Biochemist: The target is a gamma-glutamylcyclotransferase AIG2-like domain-containing protein: MFAIVYGTLKQGHSNNGILKNSKFVVGGVVRGFKLYYAGFPVAAPSEGDCIKVEVWDIGNPENDKTATETLQRLDWLEGYREDAPDGSMYLRKPVTVFTDDGGRVEGQMYVGNSRSWRDFKAMREMGKDETGIYQWP

The starting nanobody, numbered sequentially along its chain, is: EVQLVESGGGLVQPGGSLRLSCAASDYTFSDLDMGWYRQAPGKGREFVAAIFTDGLIAYADSVKGRFTISRDNSKNTVYLQMNSLRAEDTAVYYCAALDLDKGGKEYWGQGTQVTVSS

Predicted complex (target, then binder):
């Protein structure tokens, strides 16, 4: 399973230690999203926009205890509850990553739950790089 | 079953400090990842801080540098030291636990009110 991260879980960022038993694979972009700032990064749907991401291999949560524990900690940190998604702060969604080496990978990304946040327009939008891509510095 | 009881909430002036405590009732406390969440009126429940069984610590960016999470396994207690408090920190603060050995079962306290006001 690939975890797709764009915020505090990235290499060199404050919460990357949760991925300590995982392997960085490649950088890339996810299309159809932009980033907001709410004291922390929030990815939200936005047609025509892209966000900069990292791809991490956490192992197989179905049959590897270490991978299961990593996924449970990620879900807990992000406030995702599979049994109560409407109350979750983030939703874990499948996404396609267009990798920096020209390929594609499928992975799971935590995106802002519009039902838990009033209006993304009231939040501060993050800046884009010189190529027009959102990223968390 | 784990029961969590928060204490230490109250009214404090901006720039002040509070220390929250959460006592757990179960002997398996040392096997639990522990954390703090908060919910302000009209908002969703927001992650604040976590301290994991392996010593890893995580913070929300909005509190990093101002809040410190710690735990004392001998007392089955997790703490949140909150310094440089601001009006936007006003919320009900919930203690939470994650039991990885029980399939990621979550436990929640009833919450303690923190109000930051002049």
């Amino acid at each position: 399973m690939f975890a797709i991260v764009y915020g505090t879980l990235k290499q060199g960022h404050s919460n990357n230690g949760i991925l300590k038993n995982s392997k960085f694979v490649v950088g890339g972009v996810v299309r159809g999203f932009k980033l907001y700032y709410a004291g922390f990064p929030v990815a939200a749907p936005s047609e025509g926009d892209c966000i900069k991401v990292e791809v991490w291999d956490i192992g197989n949560p179905e049959n590897d205890k270490t991978a299961t524990e990593t996924l449970q900690r990620l879900d807990w940190l992000e406030g995702y509850r599979e049994d109560a998604p409407d109350g979750s702060m983030y939703l874990r969604k499948p996404v396609t990553v267009f990798t920096d080496d020209g390929g594609r990978v499928e992975g799971q990304m935590y995106v802002g739950n519009s039902r838990s946040w009033r209006d993304f327009k009231a939040m501060r939008e993050m800046g884009k790089d010189e190529t027009g891509i959102y990223q968390w510095p | 079953e784990v029961q969590l009881v928060e204490s230490g909430g109250g009214l404090v002036q901006p720039g002040g400090s509070l220390r929250l405590s959460c006592a757990a009732s179960d002997y398996t406390f040392s096997d639990l990842d522990m954390g703090w969440y908060r919910q302000a009126p009209g908002k969703g429940r927001e992650f604040v801080a976590a301290i994991f069984t392996d010593g890893l610590i995580a913070y929300a960016d909005s509190v990093k540098g101002r809040f410190t999470i710690s735990r004392d396994n001998s007392k089955n207690t997790v703490y949140l030291q909150m310094n440089s408090l601001r009006a936007e920190d006003t919320a009900v603060y919930y203690c939470a636990a994650l039991d990885l050995d029980k399939g990621g079962k979550e436990y929640w306290g009833q919450g303690t009110q923190v109000t930051v006001s002049s």

Where do they meet?

Structural biologist: Mainly at a target helix bearing Glu69, Gln72, Arg73, Trp76 and Leu77, contacted by the nanobody's three CDR loops and its framework. Every structure and effect on binding here comes from computation, not experiment. Each candidate is compared with the parent, the best design so far, and only improvements are carried forward.

Biochemist: Would Leu100Tyr, Asp101Thr and Glu106Asp in CDR3 be a gain or a loss for binding?

Structural biologist: A predicted loss. Tyr100 adds a hydrogen bond to target Arg73, and Thr101 removes a like charge near target Glu69. But Asp106 trades contact with target Trp76 for a salt bridge to Arg81, and binder Leu98 leaves Arg73. The lost packing may outweigh the polar gains.

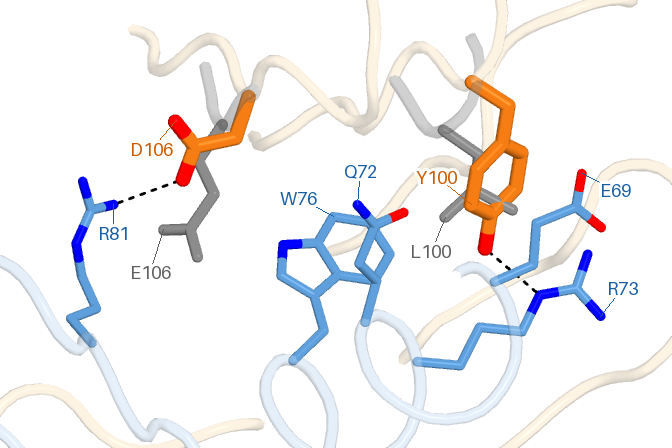
Leu100Tyr and Glu106Asp near target Arg73, Trp76 and Arg81, with old side chains gray, new ones orange and target residues blue. These views use one predicted model apiece and draw its polar contacts as dashes; the text counts only contacts that most of the models share.

Biochemist: Do Asp54Gly and Leu100Ala improve or worsen binding?

Structural biologist: They are predicted to worsen it greatly. No reliable pose emerges, perhaps because they remove both CDR2's salt bridges to target Lys20 and Arg73 and a leucine lying against the helix.

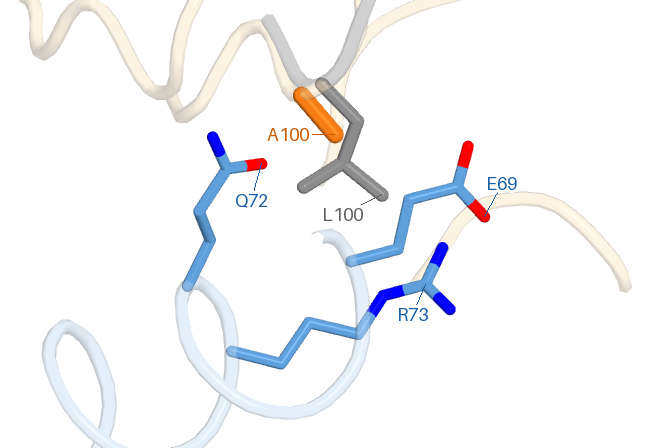
Leu100Ala near target Glu69, Gln72 and Arg73.

Biochemist: Could Gly35Ser and Leu56Ile weaken the interaction?

Structural biologist: Yes, that is expected. Ser35 in CDR1 meets target Trp76, but binder Ala50 loses that ring. Ile56, branching nearer the backbone, exchanges the target's hydrophobic Ile18 for Lys20, possibly a poorer match.

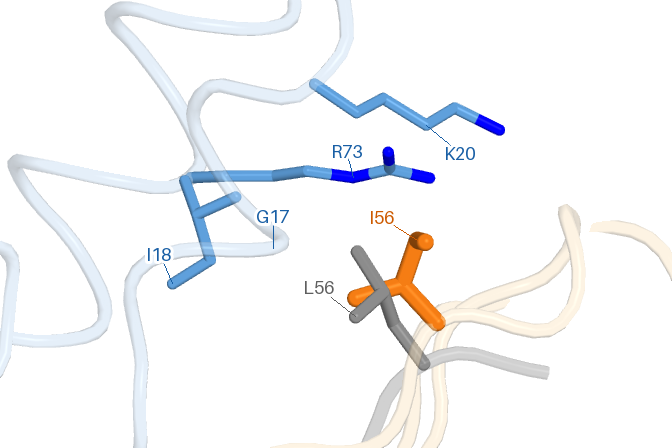
Leu56Ile near target Gly17, Ile18 and Lys20.

Biochemist: Would Leu56Met with Ala97Leu make a stronger or weaker candidate?

Structural biologist: Weaker, by prediction. Met56 still rests on target Gly17 and Ile18, and residue 97 still only grazes target Trp76, so the contacts don't explain it.

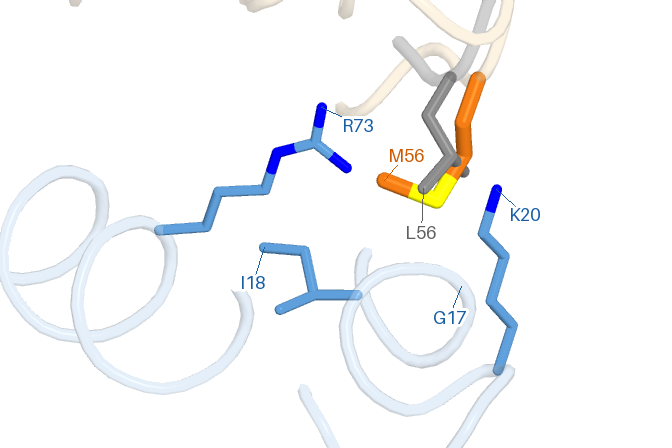
Leu56Met near target Gly17 and Ile18.

Biochemist: Are Phe52Leu, Asp54Ser and Ala58Thr in CDR2 a gain or a loss?

Structural biologist: A computed loss. Leu52 keeps target Arg73 but loses Ile18 and Trp76, and neutral Ser54 cannot form salt bridges. New hydrogen bonds from Thr58 to target Ser14 and Asn15 apparently don't compensate.

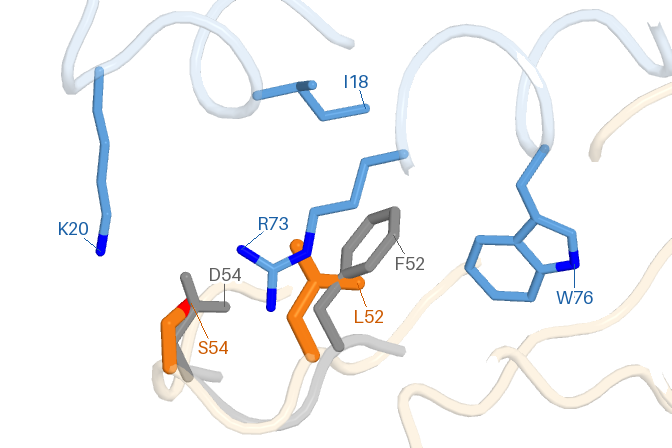
Phe52Leu and Asp54Ser near target Ile18, Lys20, Arg73 and Trp76.

Biochemist: Can you tell me whether Tyr59Gln and Leu100His improve or worsen binding?

Structural biologist: They improve predicted binding, making this the parent. Gln59 gains a backbone hydrogen bond with target Asn15. His100 stays against target Glu69 and Arg73 while hydrogen-bonding to Gln72, and binder Asp101 no longer sits near that glutamate. A polar ring may suit this polar patch, though either replacement could be responsible.

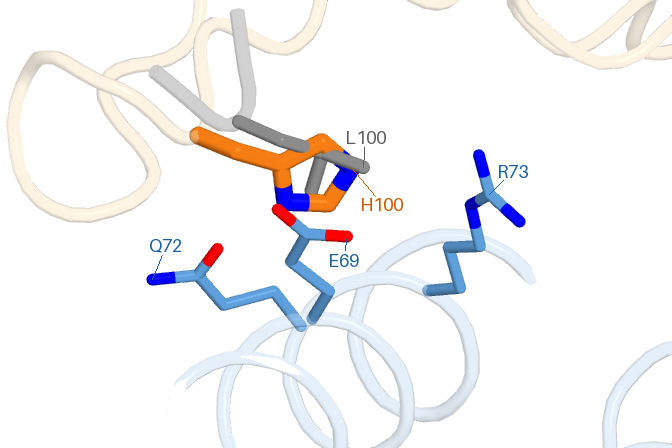
Leu100His near target Glu69, Gln72 and Arg73.

Biochemist: Could Ala96Ser and Leu98Ser in CDR3 weaken the interaction?

Structural biologist: Yes, they are predicted to. Ser96 adds a hydrogen bond to target Trp76, but little Ser98 no longer reaches target Gln72 or Arg73, and binder Thr53 loses its bond to that arginine. Leucine's bulk probably helps cover the helix.

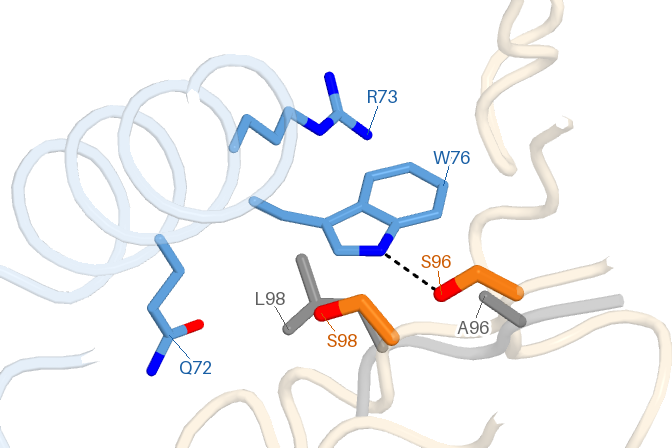
Leu98Ser and Ala96Ser near target Gln72, Arg73 and Trp76.

Biochemist: Would Ala97Pro with His100Asn be stronger or weaker?

Structural biologist: Much weaker, as modelled, with no dependable pose. Proline may distort CDR3's backbone, and asparagine lacks the ring that lies against target Glu69 and Arg73.

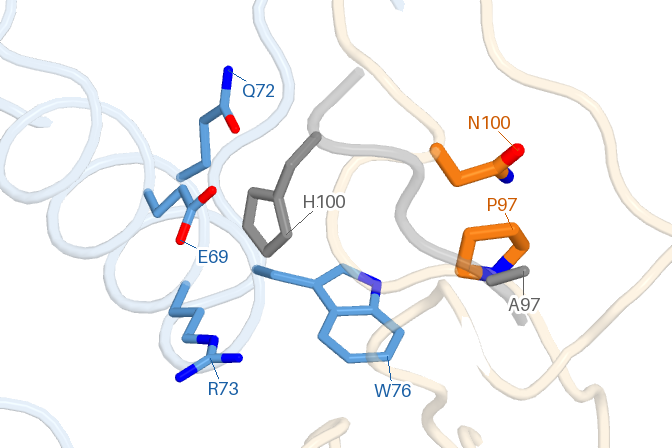
His100Asn and Ala97Pro, overlaid on the parent's pose, near target Glu69, Gln72, Arg73 and Trp76.

Biochemist: Would Leu56Met and Ala96Trp be a gain or a loss?

Structural biologist: A large predicted loss. Both keep their target partners, Gly17 and Ile18 for Met56 and Trp76 for Trp96. Tryptophan might crowd alanine's space, but the contacts reveal no cause.

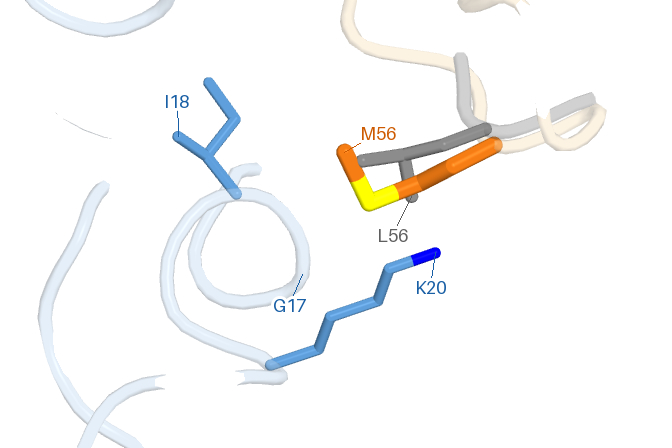
Leu56Met near target Gly17, Ile18 and Lys20.

Biochemist: Do Asp33Tyr and Gly103Lys improve or worsen binding?

Structural biologist: They worsen it in the prediction. Tyr33 in CDR1 touches target Arg73 and Trp76 but cannot pair with the arginine's charge, and binder Thr53 loses its hydrogen bond there. Lys103 also gives up CDR3's backbone bond to target Gln72.

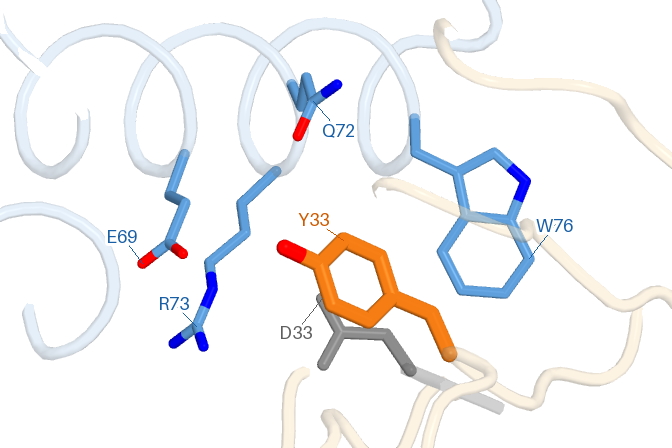
Asp33Tyr near target Arg73 and Trp76.

Biochemist: Could Ala50Leu, Gln59Thr and Gly103Gln weaken the interaction?

Structural biologist: Unlikely; it is expected to stay similar, so the parent stands. Leu50 touches target Leu77 as well as Trp76, Thr59 preserves the backbone bond to target Asn15, and Gln103 loses the one to target Gln72. These effects may cancel.

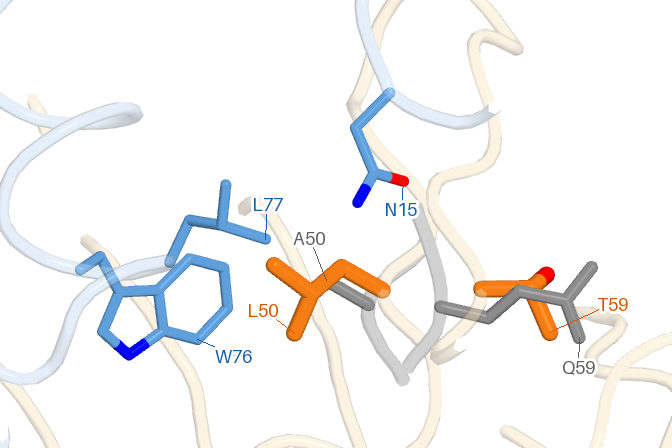
Ala50Leu and Gln59Thr near target Asn15, Trp76 and Leu77.

Biochemist: Would Asp33Glu, Asp54Tyr and Gly104Ser make a stronger or weaker candidate?

Structural biologist: Far weaker, by computation, and its placement is uncertain. Both aspartates pair with target Arg73 in the parent, so lengthening one and neutralizing the other may disrupt that arrangement. Ser104 could also restrict CDR3.

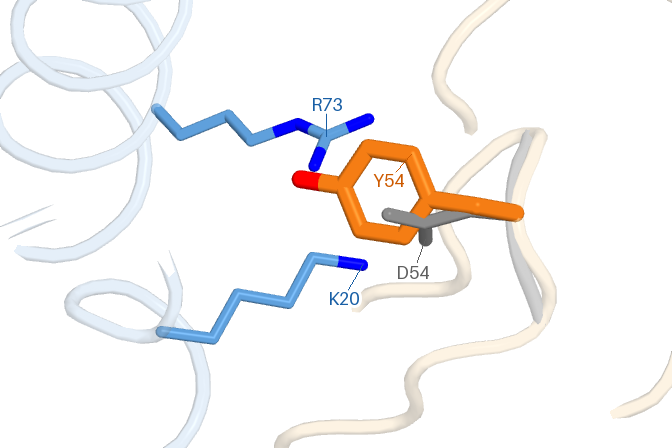
Asp54Tyr, overlaid on the parent's pose, near target Lys20 and Arg73.

Biochemist: Are Phe52Met, Asp54Glu and Ala58Gly a gain or a loss?

Structural biologist: A predicted gain, and this becomes the parent. Flexible Met52 leaves target Ile18 and lies along Arg73, Trp76 and Leu77. Glu54 keeps the salt bridge to target Arg73 but not Lys20, while Gly58 merely brushes Leu77. The pose shifts: binder Met34 makes a backbone hydrogen bond to target Trp76, and framework Tyr37 and Phe47 move onto target Arg81 and Gly79. The benefit may lie in this overall reseating.

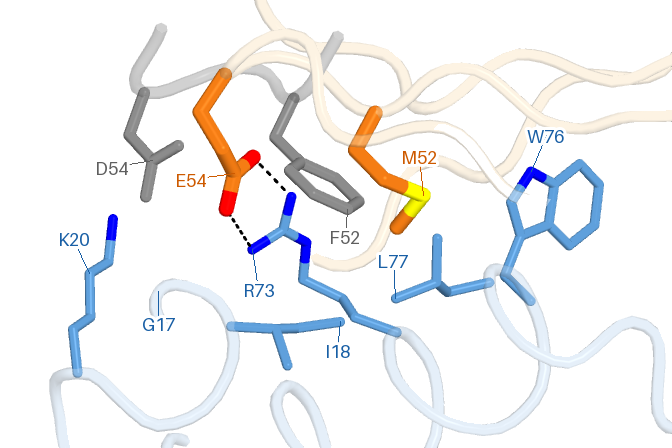
Phe52Met and Asp54Glu near target Ile18, Arg73, Trp76 and Leu77.

Biochemist: Do Gly35Glu, Leu56Met and Leu98Met improve or worsen binding?

Structural biologist: They sharply worsen predicted binding, leaving no trustworthy pose. Glu35 may force a charge into tight space by target Trp76, while the methionines could disturb the leucines' packing on target Asn15, Ile18 and the main helix.

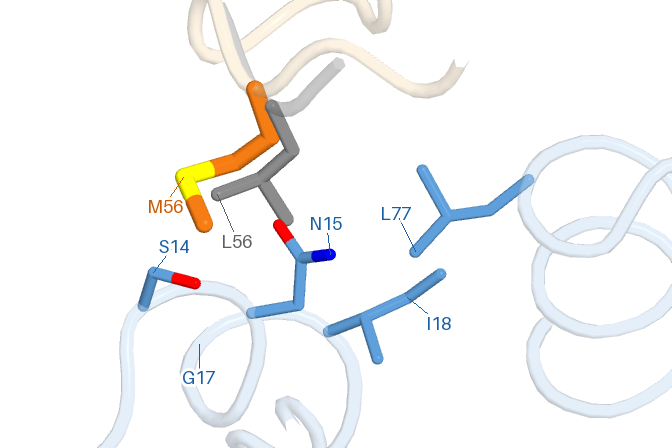
Leu56Met, overlaid on the parent's pose, near target Asn15 and Ile18.

Biochemist: Could Glu54Tyr and Leu56Ile weaken the interaction?

Structural biologist: Yes, severely, as modelled. Tyr54 forfeits the salt bridge to target Arg73, and Ile56 slides from target Asn15 and Ile18 to Gly17 and Lys20. The nanobody shifts, losing the new contacts of its Met34, Tyr37 and Phe47. The missing charge plausibly contributes.

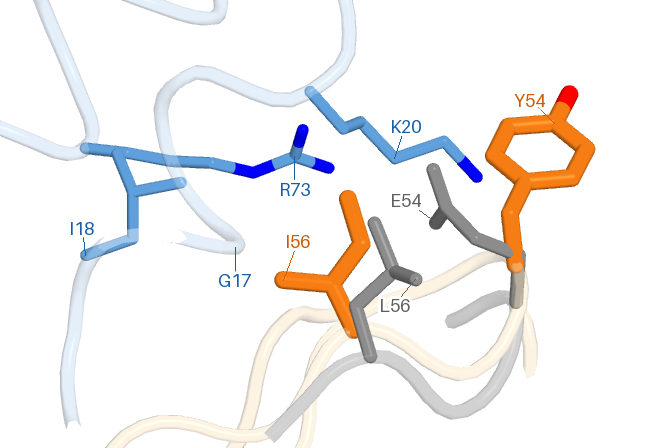
Leu56Ile and Glu54Tyr near target Gly17, Ile18, Lys20 and Arg73, with the parent overlaid on the new pose.

Biochemist: Would Ala50Leu, Thr53Glu and Gln59Ile be stronger or weaker?

Structural biologist: Much weaker, the prediction says. Glu53 exchanges a hydrogen bond to target Arg73 for a place near target Glu69, which probably repels it. Leu50 keeps target Trp76 and Ile59 makes backbone bonds to target Ser14 and Asn15, but the pose moves and those same three contacts disappear.

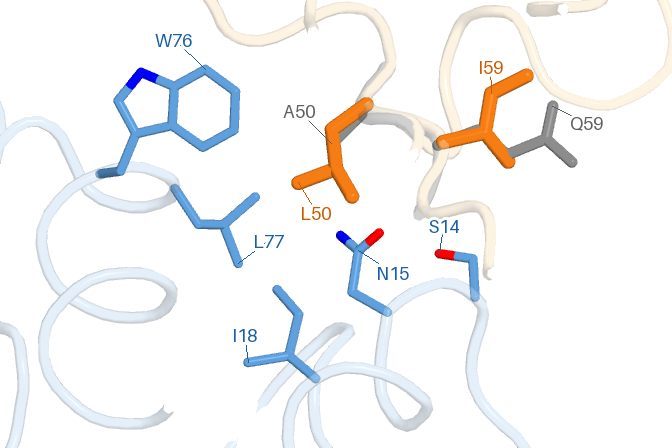
Ala50Leu and Gln59Ile near target Ser14, Asn15 and Trp76, with the parent overlaid on the new pose.

Biochemist: Would Gly58Ser and Gly103Tyr be a gain or a loss?

Structural biologist: A computed gain, and both are kept. Ser58 nestles against target Leu77 and hydrogen-bonds to its backbone. Tyr103 lies on target Lys65, whose long side chain can suit a ring, and binder residues 103 and 104 form backbone bonds to target Gln72. Binder Asp61 and Asp101 add hydrogen bonds to target Arg118 and Lys65, respectively. Together these seem to outweigh some lost packing on target Trp76 and Phe40.

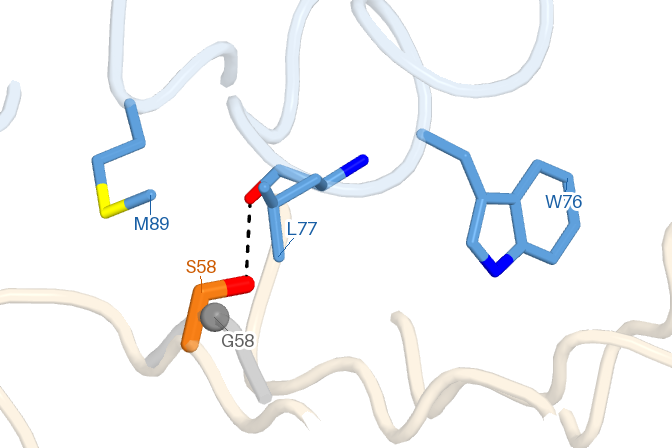
Gly58Ser near target Trp76, Leu77 and Met89.

Biochemist: Which design is best overall?

Structural biologist: That one, with a confidently modelled interface and far better predicted binding than the start. It carries Phe52Met, Asp54Glu, Ala58Ser, Tyr59Gln, Leu100His and Gly103Tyr: EVQLVESGGGLVQPGGSLRLSCAASDYTFSDLDMGWYRQAPGKGREFVAAIMTEGLISQADSVKGRFTISRDNSKNTVYLQMNSLRAEDTAVYYCAALDHDKYGKEYWGQGTQVTVSS

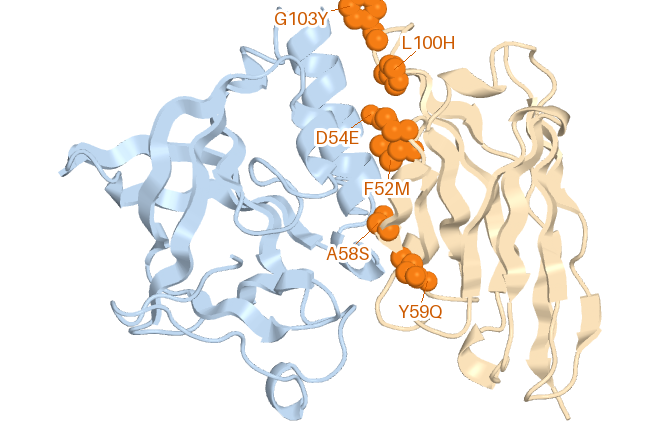
The final complex, with the target pale blue, the binder pale orange and side chains differing from the start as orange spheres.

Biochemist: What does this target want from a binder?

Structural biologist: Replacements come in groups, so individual preferences are inferences. The predictions favor surrounding target Arg73 with acids at binder positions 33 and 54 and a neutral hydrogen-bonding residue at 53. They favor covering target Trp76 with the binder's hydrophobic Met52, Leu98 and small Ala96. Around that core, they favor leucine at 56 against target Ile18, serine at 58 beside Leu77, histidine at 100 by Glu69, and tyrosine at 103 on Lys65.

They argue against removing either acid, adding negative charge at binder positions 35 or 53, shrinking 98, or placing tryptophan at 96 or proline at 97. Extra hydrogen bonds seem a poor trade whenever they cost the hold on target Arg73 and Trp76.